# Substitutions in a nanobody against a HutD family protein

The target was a HutD family protein from Kineosporia, possibly a single domain of it.

Target sequence: MRLLDPATVTPVPWRNRAGLTRELWNEGPVRISLADLTADAPFSELPGIDRLFVLLSGSITLDGQALEPGGQMRFGGERPVTAVVHRPGRALNLMIHRGHGSGDITISEKAPAEADFVVVLGENRFAGIRLTPANR

Starting nanobody, numbered sequentially along the chain, as is the target: QVQLVESGGGLVQAGGSLRLSCGASGTISDSFFMGWYRQASGKQRELVASIMRGLGPFYADSVKGRFTISRDNAKNTVYLQMNSLKPEDTAVYYCKAIVFVGDLKYDYWGQGTQVTVSS

In silico complex, binder last:
């Protein structure tokens, strides 16, 4: 089981101080991060990256779409997206270079055996990340 | 527990080819990530190519179409075929593996092999 534990990662404050990021994986075409969201802020633009955002706690609006815990949004990284934070919370981000595959995130109370990555969320919660290669 | 050793570097004229090999001293069949990185003098180390479980091969834009990464599990070896070499490809090339043993993640680096491309 490919376990990623945020407790072992030093958080990095955002330049605008609206949050913190723990980089859990940044190798090859895949980046996985856990963000603490405390105030309204624009997301960094990441040209050529497909992004999946999963809210784990709190309440936010992304680009006019309200999200509660468990809510997800997929978007191209070059798209300018702004978060409006109604209640501070945490989010899991999966970023994949466009054309190199896709990913799915499932939140569960048991570590999923078949996931490509498992993120420890605390409080008996896990995020399973499943990667799917692009068609050949 | 795993040691990575690169070989196949050397001096080559622009337009030429080299094949780098990264041999492992232990079994790496469980490796999740295998990659080639390079570091030119005075620059940061950068990813060149990788193979990652769940996804196909990945290449930096600067080498796409010229370099090919491949893996031979029977020989415990990862290769980097470098064609149409340019002076800008001059660097020390490093192999990296990421292996999960149980729930523990281990990063392994080779010592590097020099590639010099003359104009």
């Amino acid at each position: 089981m490919r376990l990623l534990d945020p407790a072992t990662v030093t958080p990095v404050p955002w330049r605008n101080r609206a949050g913190l990021t723990r980089e859990l994986w940044n190798e090859g075409p895949v980046r996985i991060s856990l963000a603490d969201l405390t105030a309204d802020a624009p997301f960094s633009e990441l040209p050529g990256i497909d992004r999946l955002f999963v809210l784990l706690s709190g309440s936010i609006t992304l680009d006019g779409q309200a999200l509660e815990p468990g809510g997800q949004m997929r978007f191209g990284g070059e798209r300018p997206v702004t978060a409006v934070v109604h209640r501070p919370g945490r989010a899991l981000n999966l970023m994949i270079h466009r054309g190199h595959g896709s990913g799915d995130i499932t939140i569960s109370e048991k570590a999923p055996a078949e996931a490509d990555f498992v993120v420890v969320l605390g409080e008996n919660r896990f995020a399973g990340i499943r990667l799917t290669p692009a068609n050949r | 527990q795993v040691q990575l050793v690169e070989s196949g570097g050397g001096l080559v004229q622009a337009g030429g080819s080299l094949r780098l090999s990264c041999g492992a001293s232990g079994t790496i069949s469980d490796s999740f990530f295998m990659g080639w990185y390079r570091q030119a003098s005075g620059k940061q180390r950068e990813l060149v190519a990788s193979i990652m479980r769940g996804l196909g091969p990945f290449y930096a834009d600067s080498v796409k179409g010229r370099f090919t990464i491949s893996r031979d599990n029977a020989k415990n070896t990862v290769y980097l075929q470098m064609n149409s070499l340019k002076p800008e490809d001059t660097a020390v090339y490093y192999c990296k593996a990421i292996v999960f043993v149980g729930d523990l993640k281990y990063d392994y680096w080779g010592q590097g092999t020099q590639v010099t491309v003359s104009s």

All structures and outcomes below were computed, and none was tested by experiment.

## Step 1: D103→E

Binder D103, in CDR3, rested against target L3. The modelled effect of D103→E was that binding became neither stronger nor weaker. Glutamate kept the L3 contact, and its extra methylene found no new partner. The parent, meaning the best design so far, remained the starting nanobody.

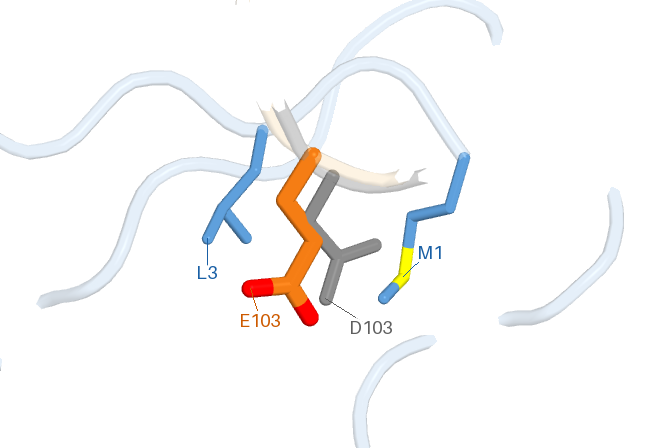
D103→E beside target M1 and L3, with the old side chain gray, the new one orange and target residues blue. Throughout, dashed lines are the polar contacts of just the one model drawn; a bond that most other predictions lack is treated as absent in the text.

## Step 2: D103→Y

Here the same aspartate next to target L3 gave way to an aromatic residue. The predicted effect on binding was essentially null. Y103 also lay against L3, while binder M52 lost contact with target F117. Position 103 seemed indifferent to charge and size, and the parent was retained.

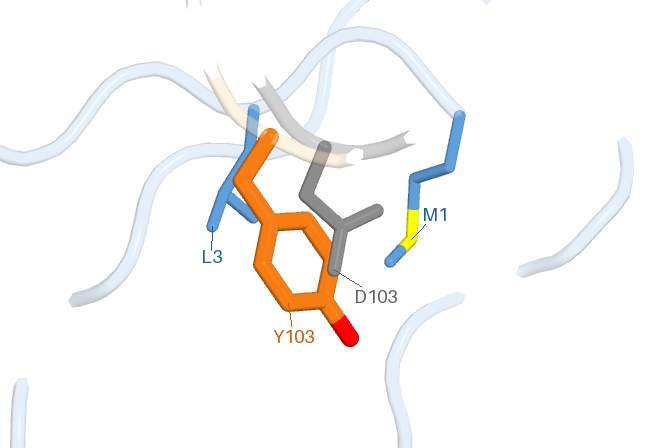
D103→Y with target M1 and L3.

## Step 3: F58→M + G102→L

Binder F58, in CDR2, packed against target G28, P29, H97 and H100, while G102, in CDR3, only grazed target M1. With F58→M + G102→L, the binder was expected to bind about as tightly as the parent.

M58 kept all four partners, and L102 made no lasting contact. Binder F100 reached target L4 and binder D103 hydrogen-bonded to the target M1 backbone, but binder L47 left target G28. Gains and losses may have cancelled, and neither substitution was kept.

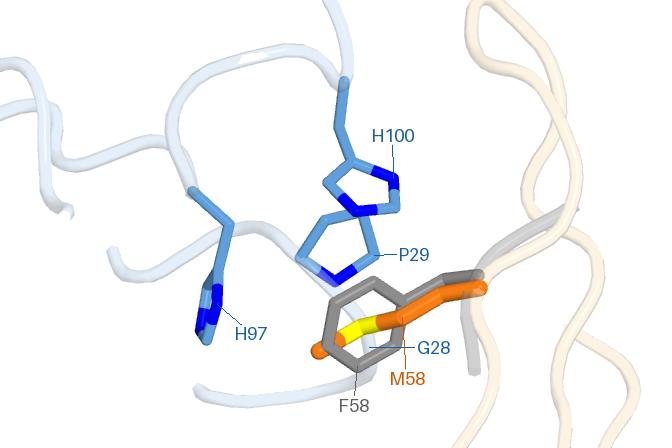
F58→M with target G28, P29, H97 and H100.

## Step 4: K105→R

Binder K105, in CDR3, lay against target W25. The predicted effect of K105→R was that binding became stronger.

Arginine preserved that packing and added a salt bridge to target E27, which already paired with binder K96 and accepted a hydrogen bond from binder Y37. Its longer reach and broad guanidinium group probably let it serve both the tryptophan and the carboxylate. This design became the parent.

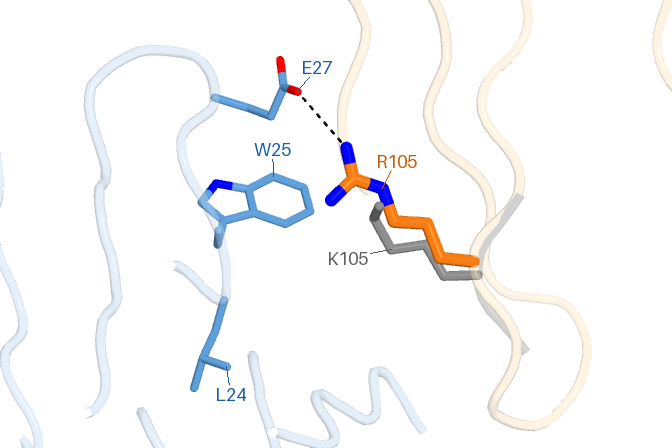
K105→R with target L24, W25 and E27.

## Step 5: F32→L

In the parent, CDR1 residue F32 touched target R2, W25, D116 and F117. The predicted effect of F32→L on binding was unfavorable. Leucine kept three partners but no longer reached D116. A shorter, branched side chain may have filled this largely aromatic site less well, and F32 stayed.

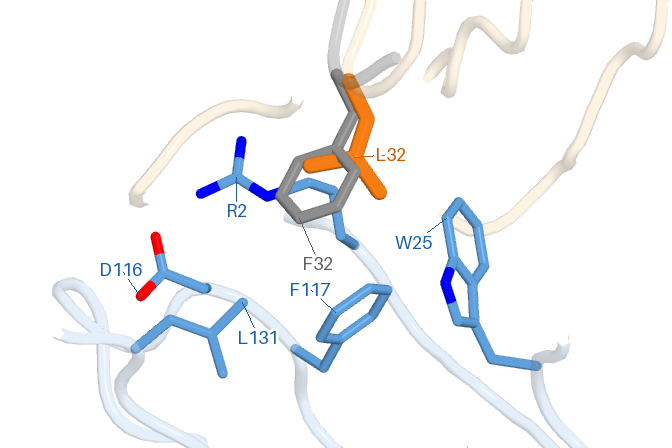
F32→L with target R2, W25, D116, F117 and L131.

## Step 6: I98→W

Binder I98, in CDR3, sat against target W25 and E27. With I98→W, the binder was expected to bind far less tightly. The complex could not be modelled with confidence, so no new contacts could be assigned. An indole was plausibly too bulky for this crowded spot, and the substitution was dropped.

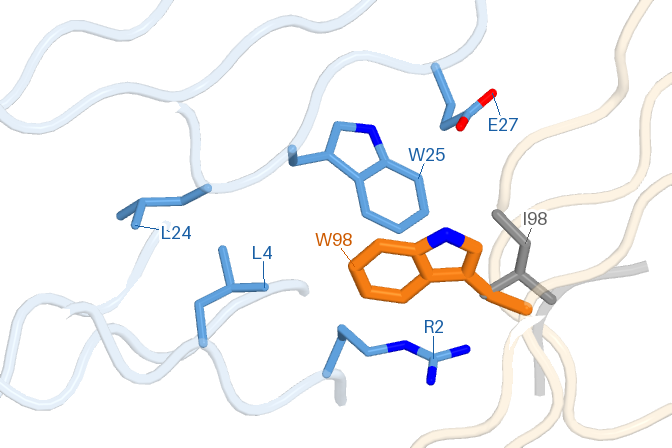
I98→W with target R2, L4, L24, W25 and E27.

## Step 7: F32→E

This step put a negative charge in place of the binder ring that touched target R2, W25, D116 and F117. The computed effect was that binding became weaker.

E32 formed a salt bridge and a backbone hydrogen bond with R2 but lost the other three partners. Binder R105 also came off target W25, although binder M52 and R53 each gained a contact. The polar gains apparently did not repay the lost hydrophobic packing, and the parent stood.

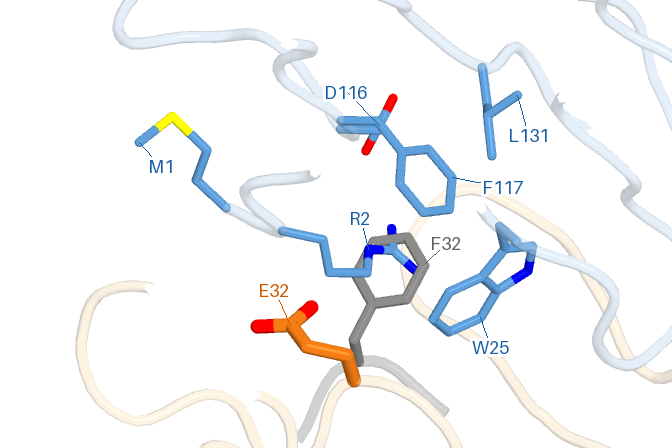
F32→E with target M1, R2, W25, D116, F117 and L131.

## Step 8: I98→R

Arginine replaced the binder isoleucine beside target W25 and E27. The predicted effect on binding was strongly unfavorable, and no reliable binding arrangement emerged. Although a positive charge might seem to suit E27, binder K96 and R105 already paired with it, and another long cation may have been hard to accommodate. I98 was retained.

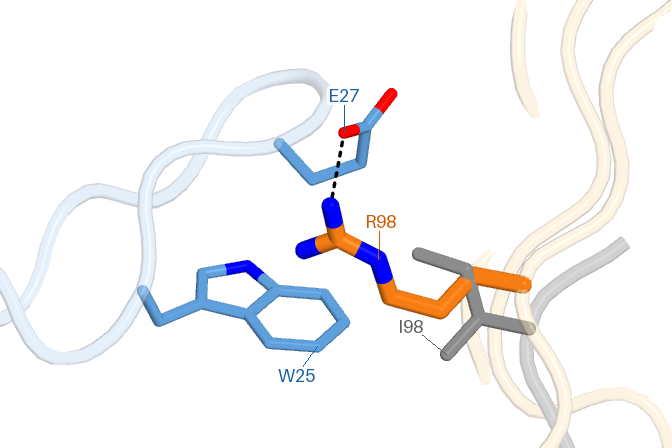
I98→R with target W25 and E27.

## Step 9: I98→V + R105→H

Binder I98 and R105 both contacted target W25 and E27, the arginine through its salt bridge to the latter. With I98→V + R105→H, the binder was expected to bind much less tightly.

The modelled complex was again too uncertain to interpret. Valine offers less packing surface, and histidine is short and mostly neutral, so either or both could have been responsible. The pair was discarded.

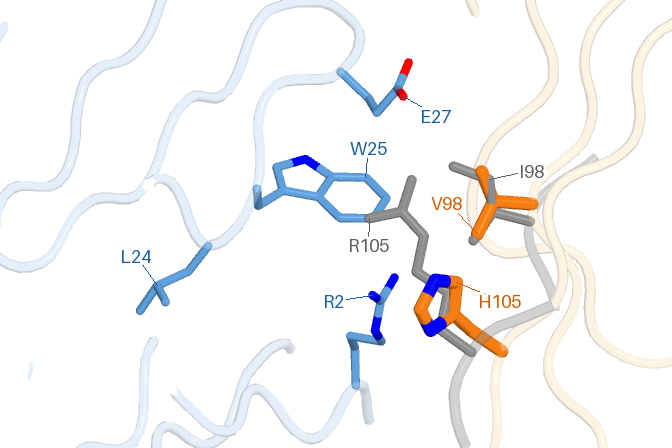
I98→V + R105→H with target R2, L24, W25 and E27.

## Step 10: F58→W

Binder F58, lying across target G28, P29, H97 and H100, was enlarged to tryptophan. The modelled effect was that binding weakened. W58 held the proline and both histidines but lost G28, suggesting that the larger ring sat less snugly against the target loop. The parent was unchanged.

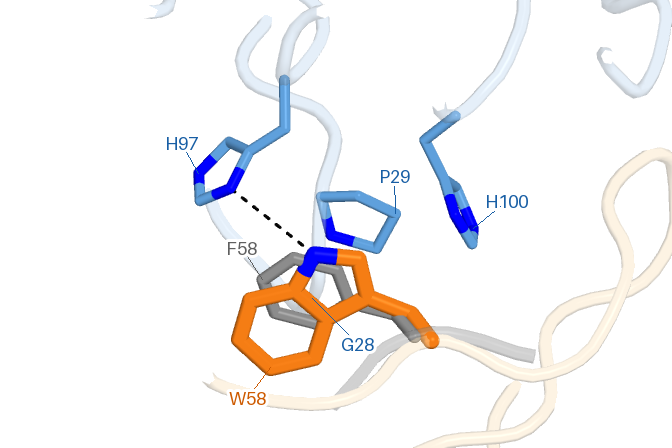
F58→W with target G28, P29, H97 and H100.

## Step 11: M52→V + R53→H

In CDR2, binder M52 packed against target W25, V30 and F117, while R53 lay near the like charge of target R2. The predicted effect of M52→V + R53→H on binding was strongly unfavorable.

V52 only brushed target E27 and P29, and H53 made marginal contact with target R2, D116 and L131. Losing methionine's reach into the hydrophobic patch probably outweighed any relief of repulsion, though the two substitutions were not tested separately. Neither was kept.

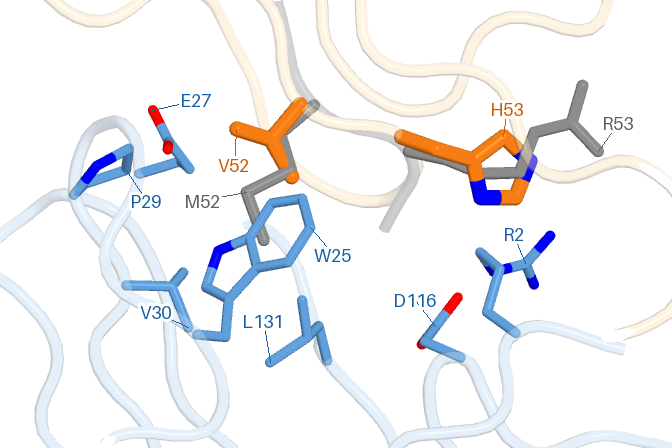
M52→V + R53→H with target R2, W25, E27, P29, V30, D116 and L131.

## Step 12: G54→N

Binder G54, in CDR2, had only glancing contact with target D116, L131, T132 and P133. With G54→N, the binder was expected to bind more tightly.

The new amide donated a hydrogen bond to D116. It probably helped by supplying a polar partner where glycine had no side chain to offer, without displacing existing contacts. This design, which also carried R105, became the parent.

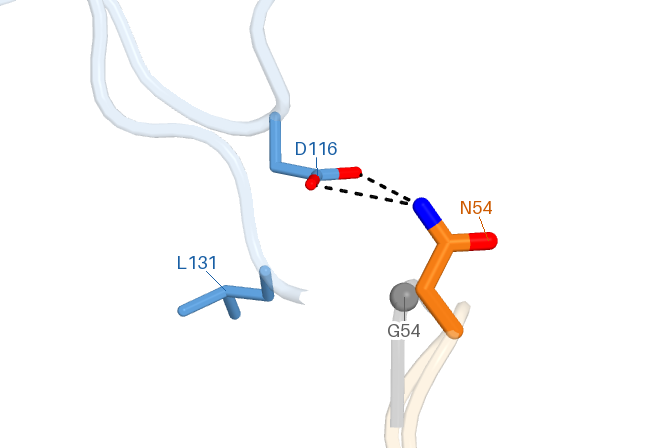
G54→N with target D116 and L131.

## Step 13: F58→L

Leucine replaced the binder phenylalanine that covered target G28, P29, H97 and H100. The predicted effect was that binding grew weaker.

L58 kept all four partners. Binder M52 and L55 gained target P29 and binder P57 hydrogen-bonded to target H100, while binder F32 lost target D116 and binder L47 lost target G28. These mixed shifts did not clearly explain the outcome, although a flat ring may fit this surface better than a branched chain. F58 stayed.

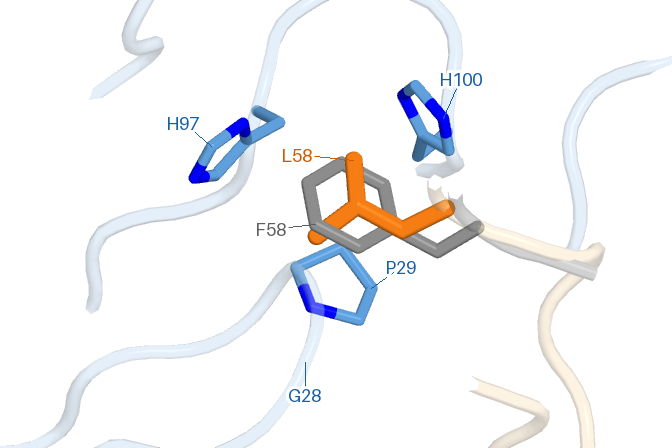
F58→L with target G28, P29, H97 and H100.

## Step 14: F32→M + G102→S

Binder F32 contacted target R2, W25, D116 and F117, and binder G102 skimmed target M1. The predicted effect of F32→M + G102→S on binding was favorable.

M32 kept R2, W25 and F117, S102 had no steady partner, and binder F100 gained target F117. Leucine at position 32 had touched the same three residues and fared worse, so the partners of M32 could not explain the gain. Methionine's flexibility or an effect of serine on the CDR3 loop may have contributed, but neither was isolated. Both substitutions passed into the new parent.

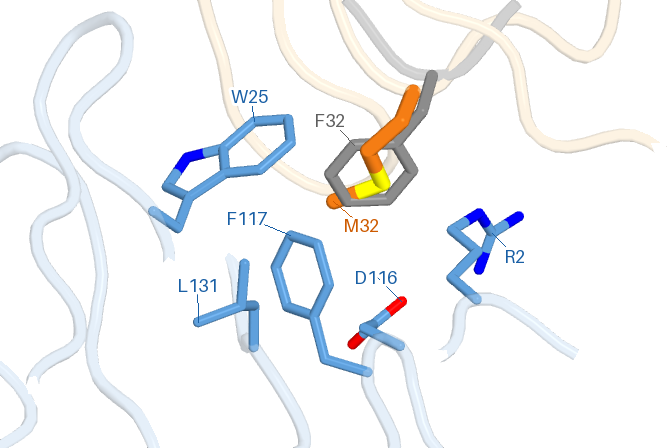
F32→M with target R2, W25, D116, F117 and L131.

## Step 15: I98→R

The arginine substitution was repeated in the updated parent, where binder I98 still met target W25 and E27. With I98→R, the binder was expected to bind far less tightly.

This time the model showed R98 packing against both residues and forming a salt bridge with E27. However, binder R105 lost its own bridge to E27, and binder D103 lost a backbone hydrogen bond with target L3. Binder D107 no longer lay near the like charge of E27, evidently too small a compensation. The new arginine appeared to displace an existing interaction and disturb CDR3, and it was not kept.

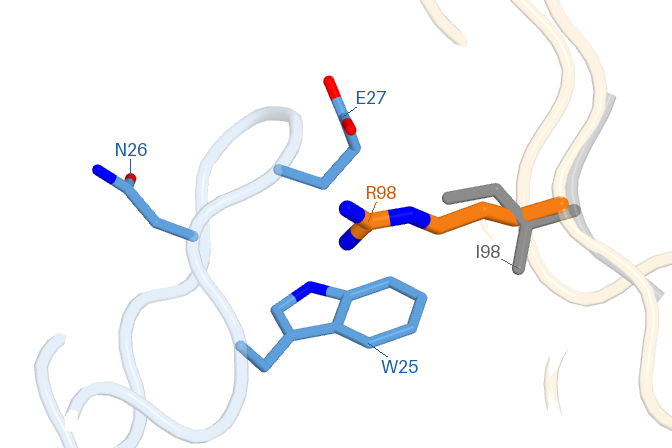
I98→R with target W25, N26 and E27.

## Step 16: G56→N

Binder G56, in CDR2, had no persistent contact with the target. The computed effect of G56→N was that binding stayed about the same.

N56 packed against target H100, P133 and A134 and hydrogen-bonded to the backbones of H100 and A134. Its binder neighbors also gained contacts, while F58 lost target G28. The cost of stripping water from polar groups or rearranging the loop may have offset these additions. The parent was retained.

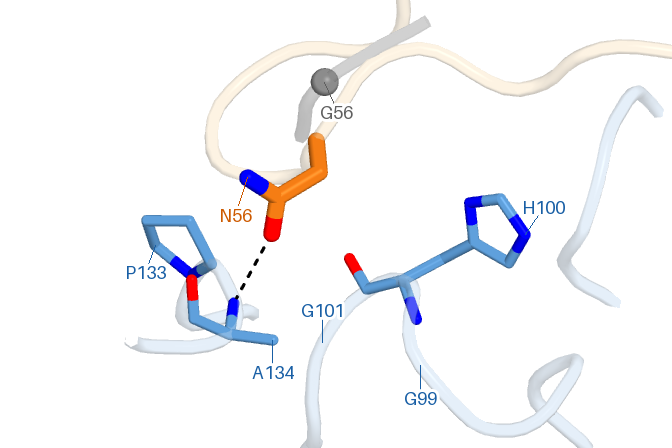
G56→N with target G99, H100, G101, P133 and A134.

## The resulting design

The best design came from step 14 and carried F32→M + G54→N + G102→S + K105→R. Its interface was modelled with confidence, and it was predicted to bind far better than the starting nanobody.

Final sequence: QVQLVESGGGLVQAGGSLRLSCGASGTISDSMFMGWYRQASGKQRELVASIMRNLGPFYADSVKGRFTISRDNAKNTVYLQMNSLKPEDTAVYYCKAIVFVSDLRYDYWGQGTQVTVSS

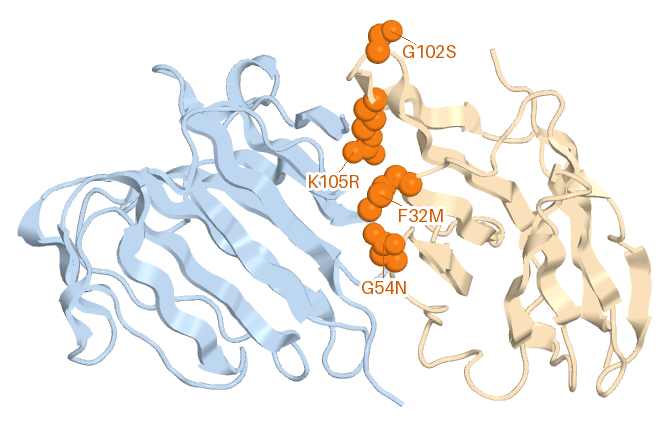
The whole final complex, with the target pale blue, the binder pale orange and side chains that differ from the start shown as orange spheres.

## What this target wants from a binder

The predictions favored hydrophobic cover for target W25 and its neighbors, supplied by binder M32, F33, M52, I98 and F100. At position 98 they favored isoleucine: tryptophan and arginine were very costly, as was valine combined with H105. Position 52 seemed to need a long nonpolar chain, although it was changed only together with position 53. Position 32 did best with methionine, accompanied by S102, and poorly with leucine or glutamate.

The favored polar groups met target acids without disturbing this packing: binder Y37, K96 and R105 around E27, and binder N54 at D116. Against target G28, P29, H97 and H100, binder position 58 preferred phenylalanine to tryptophan or leucine, while methionine was tolerated alongside L102. The substitutions tried at binder positions 56 and 103 made little difference.

Overall, the predictions argued against crowding the W25 and E27 site, trading hydrophobic packing for a salt bridge, or assuming that more contacts mean tighter predicted binding.